Fitting a nanobody to a Roadblock/LAMTOR2 domain

How can a binder cover a patch of hydrophobic side chains while also accommodating the charges around it? This is the problem posed by a site on a Roadblock/LAMTOR2 domain-containing protein from Deinococcales, where strands, loops and helices bring oily and charged groups close together. All structures and binding effects described here are computed, not measured in a laboratory.

Target sequence: MDVRDILKDVAQIKGITAAAVVSLEGFVIESTSNGDAAVDLDFLGGVASSSATSAQSLIDAFGKGKMNHMMIEFDEGPVLMSTLGDFMLLTTLESAQDLGRVRFQLKKFLPQLSSALQA

Starting nanobody sequence: QVQLVESGGGLVQPGGSLRLSCAASGFTPDFALANWYRQVPGQGLEWVTSIYGSGRTFYADSVKGRFTVSRDNPKSTVSLQMNSLKPEDTGVYYCMAYIYSDRLSRHWGQGTQVTVSS

This is the structural model for those sequences.
């Protein structure tokens, strides 16, 4: 199963508005959205990459190793970023109320994505 | 194993044109994203342009309107048409791509020299 197929399944998780695989440089390699959400994921890829770099610098100051996950909560719902080797999975959610369920459901997809990405 | 090979570099006068090509070997790859970077002498690696499998293109401000990136999917070739060249465009040009058929692994070419000098 390739990255495109797995990403479509991720986007079908209830509460996810969009999902993307983003490179370390911030390029959105592949993306998809669920329902009517129109999100410029190409722009968000660059912001997500910069945010992850800043978070890693903070983690380095504490000596805690590598970033695995990052969640940023906005008024309009959270963005969840998960590390996949040299890539990140970026997901946008409708509401923070969905976060626990979405994180639980993502557990089965992250290993599949990591395998498909030669991570 | 996929290899990327750049060609088309050379010496050109200011205001001239060059067309670079980047070809994949081994099989017909399914590019998710292809990029051109350049290494200017004494400076770091600079992103120049990107082209997605969809055909969407992006350009650095310094080359916008002068450079055009394109793909030929049946031939697995990415081309960079460079017009109105300036001395500051001098450098080694590299292609880099993410390839679906190789699980989105990152591939770099060996580079091709572009020299713009009067």
């Amino acid at each position: 199963m390739d990255v495109r197929d797995i990403l479509k399944d991720v986007a079908q998780i209830k509460g996810i508005t969009a999902a993307a695989v983003v490179s370390l440089e911030g390029f959105v390699i592949e993306s998809t959205s669920n329902g009517d959400a129109a999100v410029d994921l190409d722009f968000l890829g660059g912001v997500a990459s910069s945010s992850a770099t800043s978070a890693q610098s903070l983690i380095d100051a504490f000596g805690k190793g590598k970033m695995n996950h990052m969640m940023i909560e906005f008024d309009e719902g959270p963005v969840l970023m998960s590390t996949l080797g040299d890539f990140m999975l970026l997901t946008t959610l409708e509401s923070a109320q969905d976060l626990g369920r979405v994180r639980f459901q993502l557990k089965k997809f992250l290993p599949q994505l990591s395998s498909a990405l030669q991570a | 194993q996929v290899q990327l090979v750049e060609s088309g570099g050379g010496l050109v006068q200011p205001g001239g044109s060059l067309r670079l090509s980047c070809a994949a070997s081994g099989f017909t790859p399914d590019f998710a994203l292809a990029n051109w970077y350049r290494q200017v002498p004494g400076q770091g690696l600079e992103w120049v342009t990107s082209i997605y499998g969809s055909g969407r293109t992006f350009y650095a401000d310094s080359v916008k309107g002068r450079f055009t990136v394109s793909r030929d999917n049946p031939k697995s070739t990415v081309s960079l048409q460079m017009n109105s060249l300036k001395p500051e465009d001098t450098g080694v040009y590299y292609c880099m791509a993410y390839i679906y058929s190789d699980r989105l692994s990152r591939h770099w070419g060996q580079g091709t020299q572009v020299t713009v000098s009067s």

Residues are numbered sequentially along each chain, without an antibody numbering scheme.

In the first trial, what does Y100F do in the binder's CDR3? The calculation sees essentially no difference, and tyrosine stays. Y100 rests against target R4 and hydrogen-bonds to target E30. Phenylalanine cannot make that bond but packs against both residues and target V3, which suggests that the ring matters more than its hydroxyl.

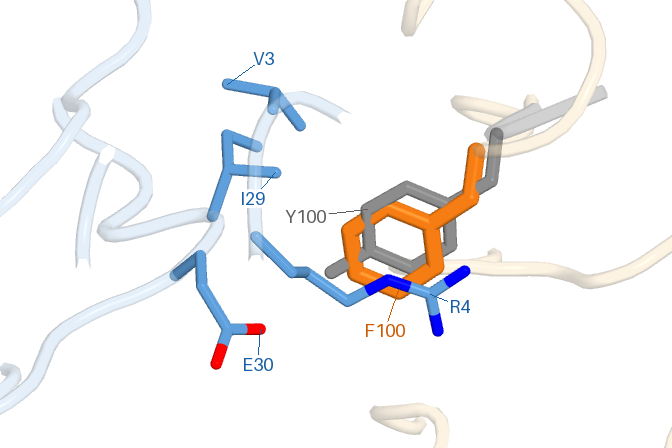
Y100F beside target V3, R4, I29 and E30, with the old side chain gray, the new one orange and target residues blue. Throughout, dashed lines are the polar contacts of just the one model drawn; the text goes by what most predictions agree on, which may be fewer bonds.

What about L33T in CDR1 together with Y52P in CDR2? Predicted binding is far weaker, and neither is kept. L33 lies against target F27 and I29, while Y52 touches target V28 and hydrogen-bonds to its backbone. The variant cannot be placed reliably. Threonine offers less hydrophobic surface and proline may distort the loop, but their effects cannot be separated.

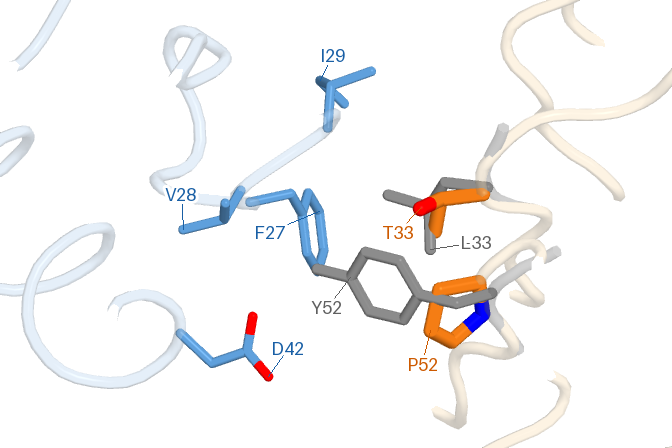
L33T and Y52P, overlaid on the earlier pose, with target F27, V28, I29 and D42.

How does Y100R fare? It ranks lower and is dropped. Arginine could in principle pair with target E30, but the model finds no dependable binding arrangement. Possibly the loss of the ring and a positive charge near target R4 outweigh that attraction.

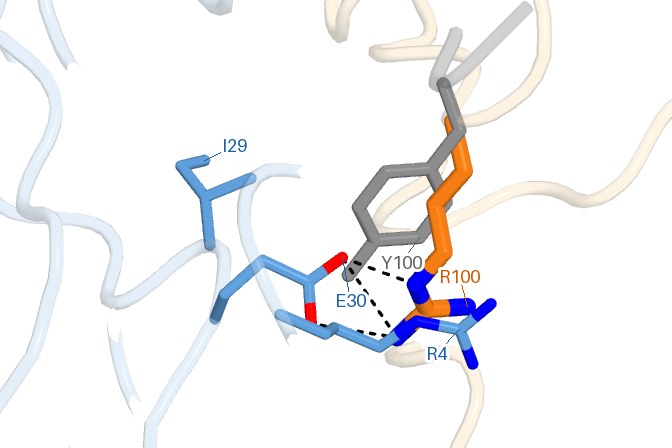
Y100R with target R4, I29 and E30.

Does F58K in CDR2 make a difference? It is predicted to be neutral, so phenylalanine remains. Lysine preserves the packing against target D42 and adds a salt bridge to it, while binder Y52 loses its hydrogen bond to target V28. The gain and loss may cancel.

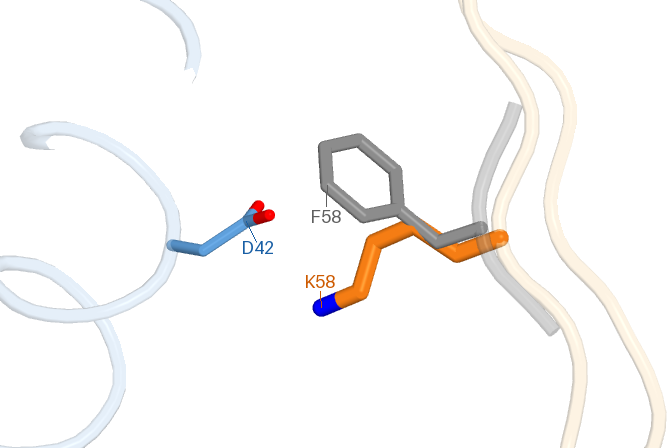
F58K with target D42.

What happens with L104E in CDR3? The calculation strongly disfavors it, and leucine stays. L104 nestles among target V3, I29 and L117, whereas the glutamate variant has no trustworthy placement. Burying a carboxylate among these hydrocarbons would probably cost hydration with little in return.

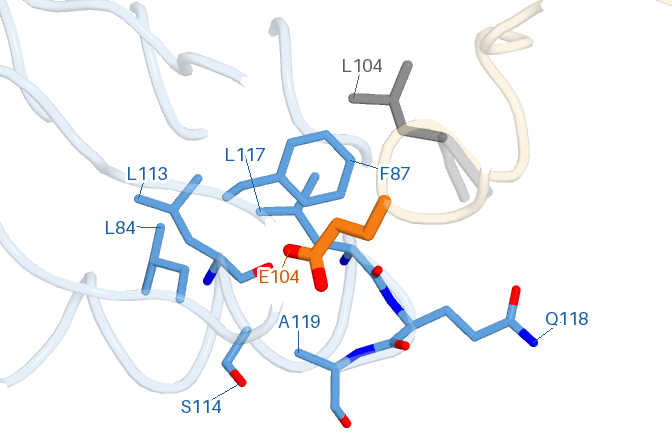
L104E, overlaid on the earlier pose, with target L84, F87, L113, S114, L117, Q118 and A119.

Where does Y98L, also in CDR3, rank? It comes out ahead in the prediction and becomes the best design so far. Tyrosine packs against target S23, I29 and F87 and hydrogen-bonds to target E25; leucine retains only I29 and F87. Elsewhere, binder Y100 reaches target V3 and binder N35 leaves target F27. A wholly nonpolar side chain may suit this spot well enough to offset the lost bond.

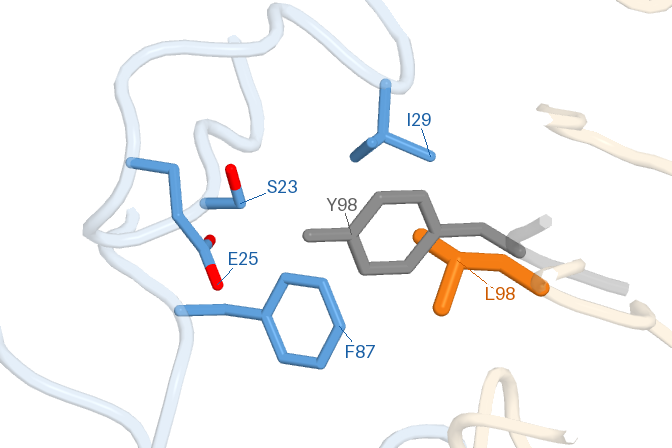
Y98L with target S23, E25, I29 and F87.

With L98 in place, what is the effect of Y100W? It falls far behind in the prediction and is discarded. Tyrosine's contacts with target V3, R4 and E30 give way to an uncertain pose. Since phenylalanine is tolerated, tryptophan's larger ring system may be too bulky.

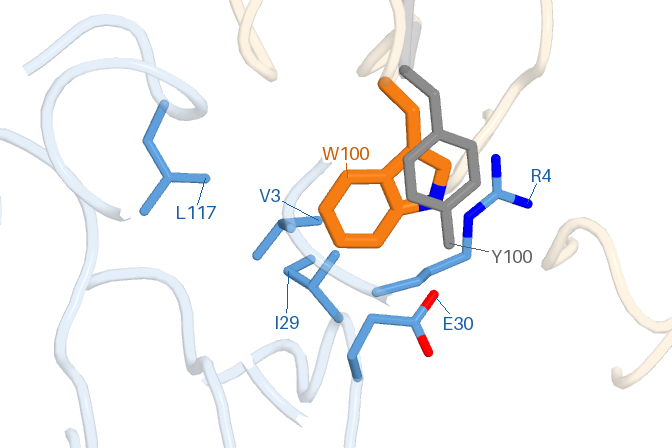
Y100W, overlaid on the earlier pose, with target V3, R4, I29, E30 and L117.

And L98F? Predicted binding is stronger, and the mutation is carried forward. Phenylalanine keeps leucine's contacts with target I29 and F87 and adds S23 and F27, while binder N35 returns to target F27. Taken together, the three residues tried here suggest that a ring fills the space well and does better without a hydroxyl.

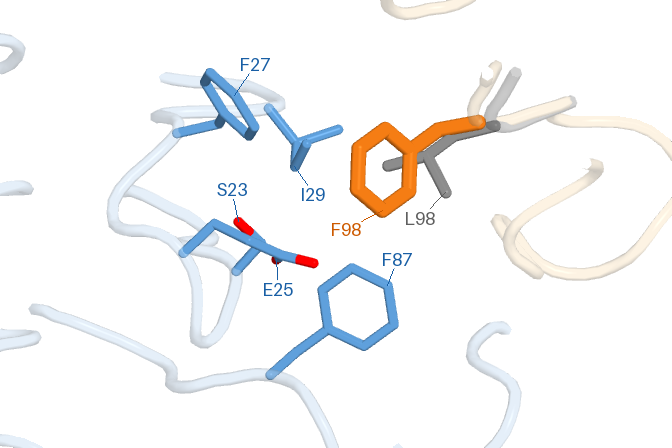
L98F with target S23, E25, F27, I29 and F87.

What follows from D30E in the binder's CDR1? The calculation favors it, making this the best design so far. Aspartate forms a salt bridge with target R4, yet the longer glutamate has no persistent partner. The binder shifts: its A32 meets target F27 and its L33 meets target E25 and G26, while its N35 and Y52 let go of target F27 and V28, respectively. These contacts do not clearly explain the gain.

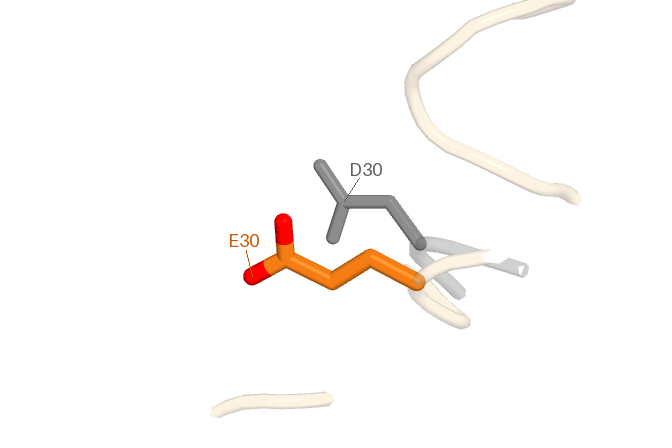
D30E, with the old binder overlaid on the new pose and no target residue near enough to draw.

How do F58Y in CDR2 and D102P in CDR3 fare together? The pair ranks higher, and both are kept. F58, which by now lies against target F43 and G46, gives way to a tyrosine that packs on target D42 and hydrogen-bonds to it. Neither residue at binder position 102 holds a steady contact.

The pose moves again, undoing the new A32 and L33 contacts. Binder N35 regains target F27, and salt bridges join binder E30 to target R4 and binder R56 to target D42. The hydroxyl may help, and proline may stiffen CDR3, but neither mutation can be credited alone.

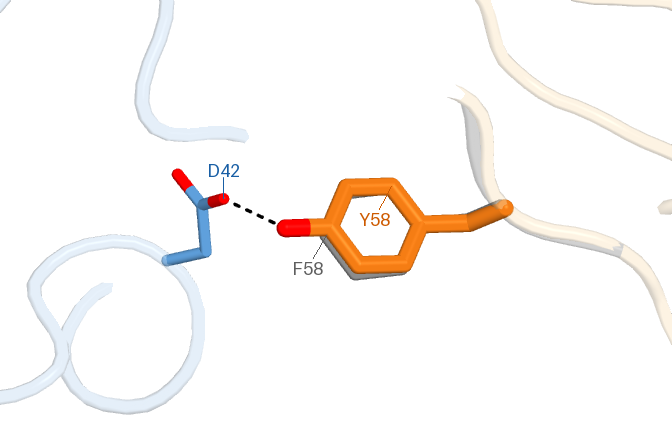
F58Y with target D42, the old binder overlaid on the new pose.

What does R106I do in CDR3? It is predicted to be strongly deleterious and is dropped. Arginine forms salt bridges with target E25 and D86, whereas isoleucine only touches target F87. Binder Y52 recovers its hold on target V28, but binder M96 and Y100 lose target F27 and V3, respectively. Leaving the acids without a positive partner is the likely cost.

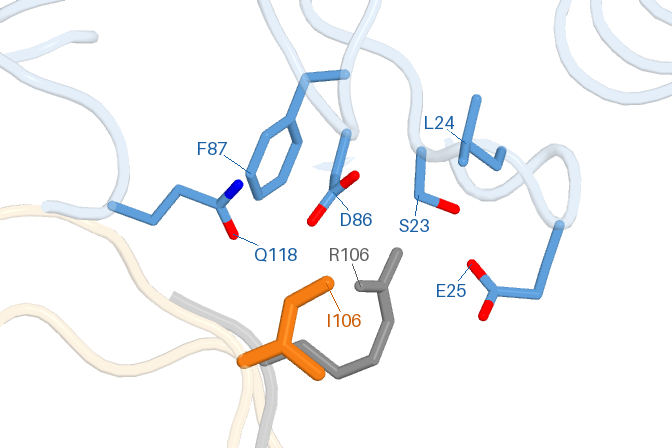
R106I with target S23, L24, E25, D86, F87 and Q118.

Is the answer different for R106Y? This too ranks far below the best design so far and is set aside. Tyrosine makes no lasting contact in place of the salt bridges. The binder shifts, with its F98 trading target F87 for F27 among other rearrangements. A polar ring apparently cannot stand in for the charge.

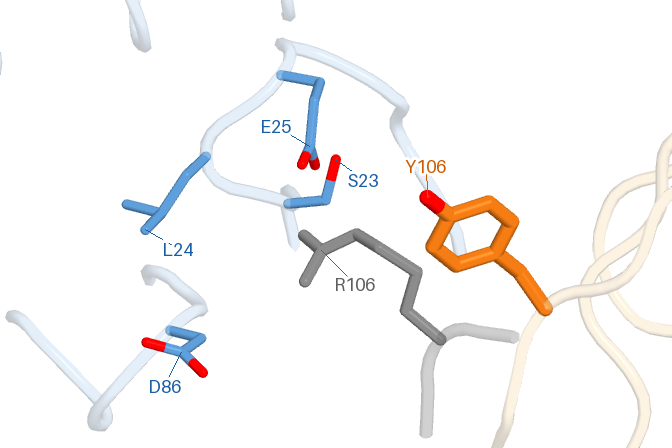
R106Y with target S23, L24, E25 and D86.

Then what of R106K? The ranking is about level, and arginine is retained. Lysine keeps the salt bridge to target E25 but not the one to D86. This supports the inference that a positive charge near E25 is the main requirement.

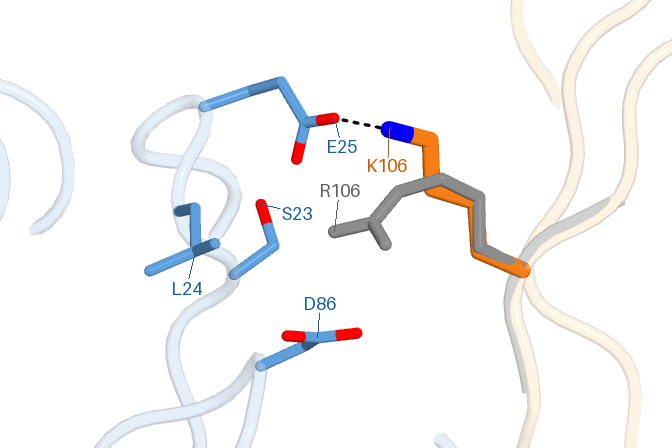
R106K with target S23, L24, E25 and D86.

Suppose L104T accompanies R106K? Predicted binding is weaker, and the pair is not adopted. Lysine again pairs only with target E25. Threonine preserves leucine's backbone hydrogen bonds to target A116 and Q118 and its packing on L117, but loses V3 and I29. Binder Y100 also loses packing on target D2 and E30, while binder Y52 gains target V28. Because R106K alone is neutral, the smaller, more polar threonine is the likelier cause.

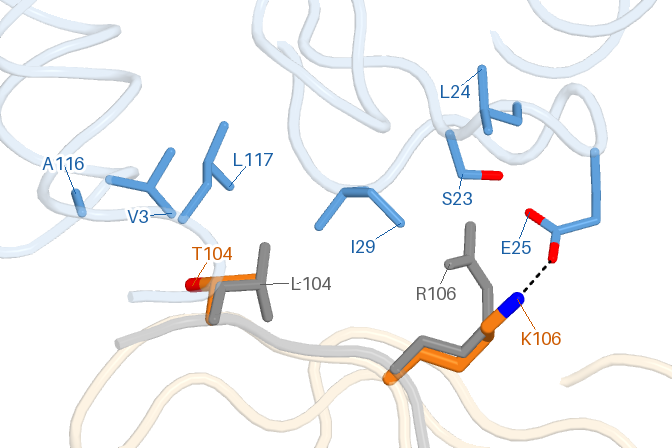
L104T and R106K with target V3, S23, L24, E25, I29, A116 and L117.

How does Y52R in CDR2 compare? It comes out behind in the prediction, so tyrosine stays. Y52 now only grazes target F27, V28 and D42. Arginine packs on V28, hydrogen-bonds to the backbone of V28 and I29, and forms a salt bridge with D42. The richer contacts leave the lower ranking unexplained.

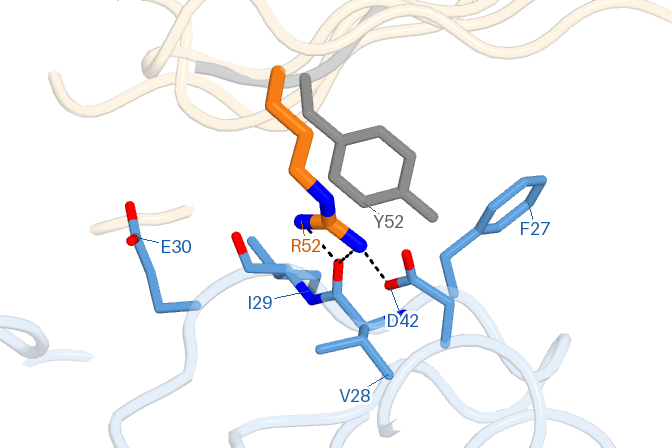
Y52R with target F27, V28, I29, E30 and D42.

What is the result of Y100K? The calculation disfavors it heavily, and it is not kept. Tyrosine packs against target D2, V3, R4 and E30, hydrogen-bonding to that glutamate, while the lysine variant has no convincing pose. As with arginine, a flexible positive chain seems a poor substitute for the ring.

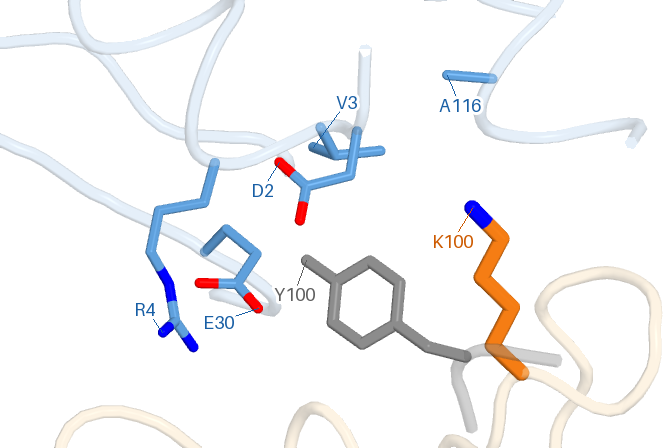
Y100K with target D2, V3, R4, E30 and A116.

The best design overall carries D30E, F58Y, Y98F and D102P. It ranks far above the starting nanobody, and its interface is predicted with confidence.

Final nanobody sequence: QVQLVESGGGLVQPGGSLRLSCAASGFTPEFALANWYRQVPGQGLEWVTSIYGSGRTYYADSVKGRFTVSRDNPKSTVSLQMNSLKPEDTGVYYCMAFIYSPRLSRHWGQGTQVTVSS

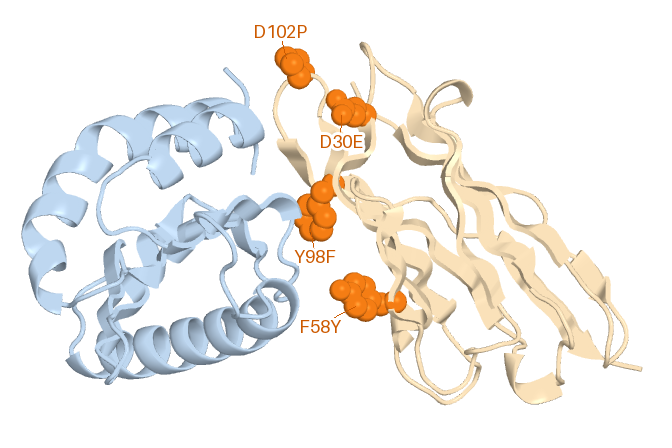
The final complex, with the target pale blue, the binder pale orange and the side chains that differ from the start as orange spheres.

For this target, the predictions favor a hydrophobic center supplied largely by CDR3: phenylalanine at binder position 98 against target I29 and F87, and leucine at 104 among target V3, I29 and L117. Binder position 100 suits tyrosine or phenylalanine, and 106 calls for arginine or lysine facing target E25. Around these, binder L33, N35 and M96 cover target F27, binder E30 pairs with target R4, and binder R56 and Y58 engage target D42, though the trials do not isolate the value of those contacts.

The predictions argue against polar or acidic side chains at binder position 104, tryptophan or positive charge at 100, an uncharged residue at 106, arginine at 52, and the combination of L33T with Y52P. An added salt bridge or hydrogen bond does not by itself mean stronger predicted binding.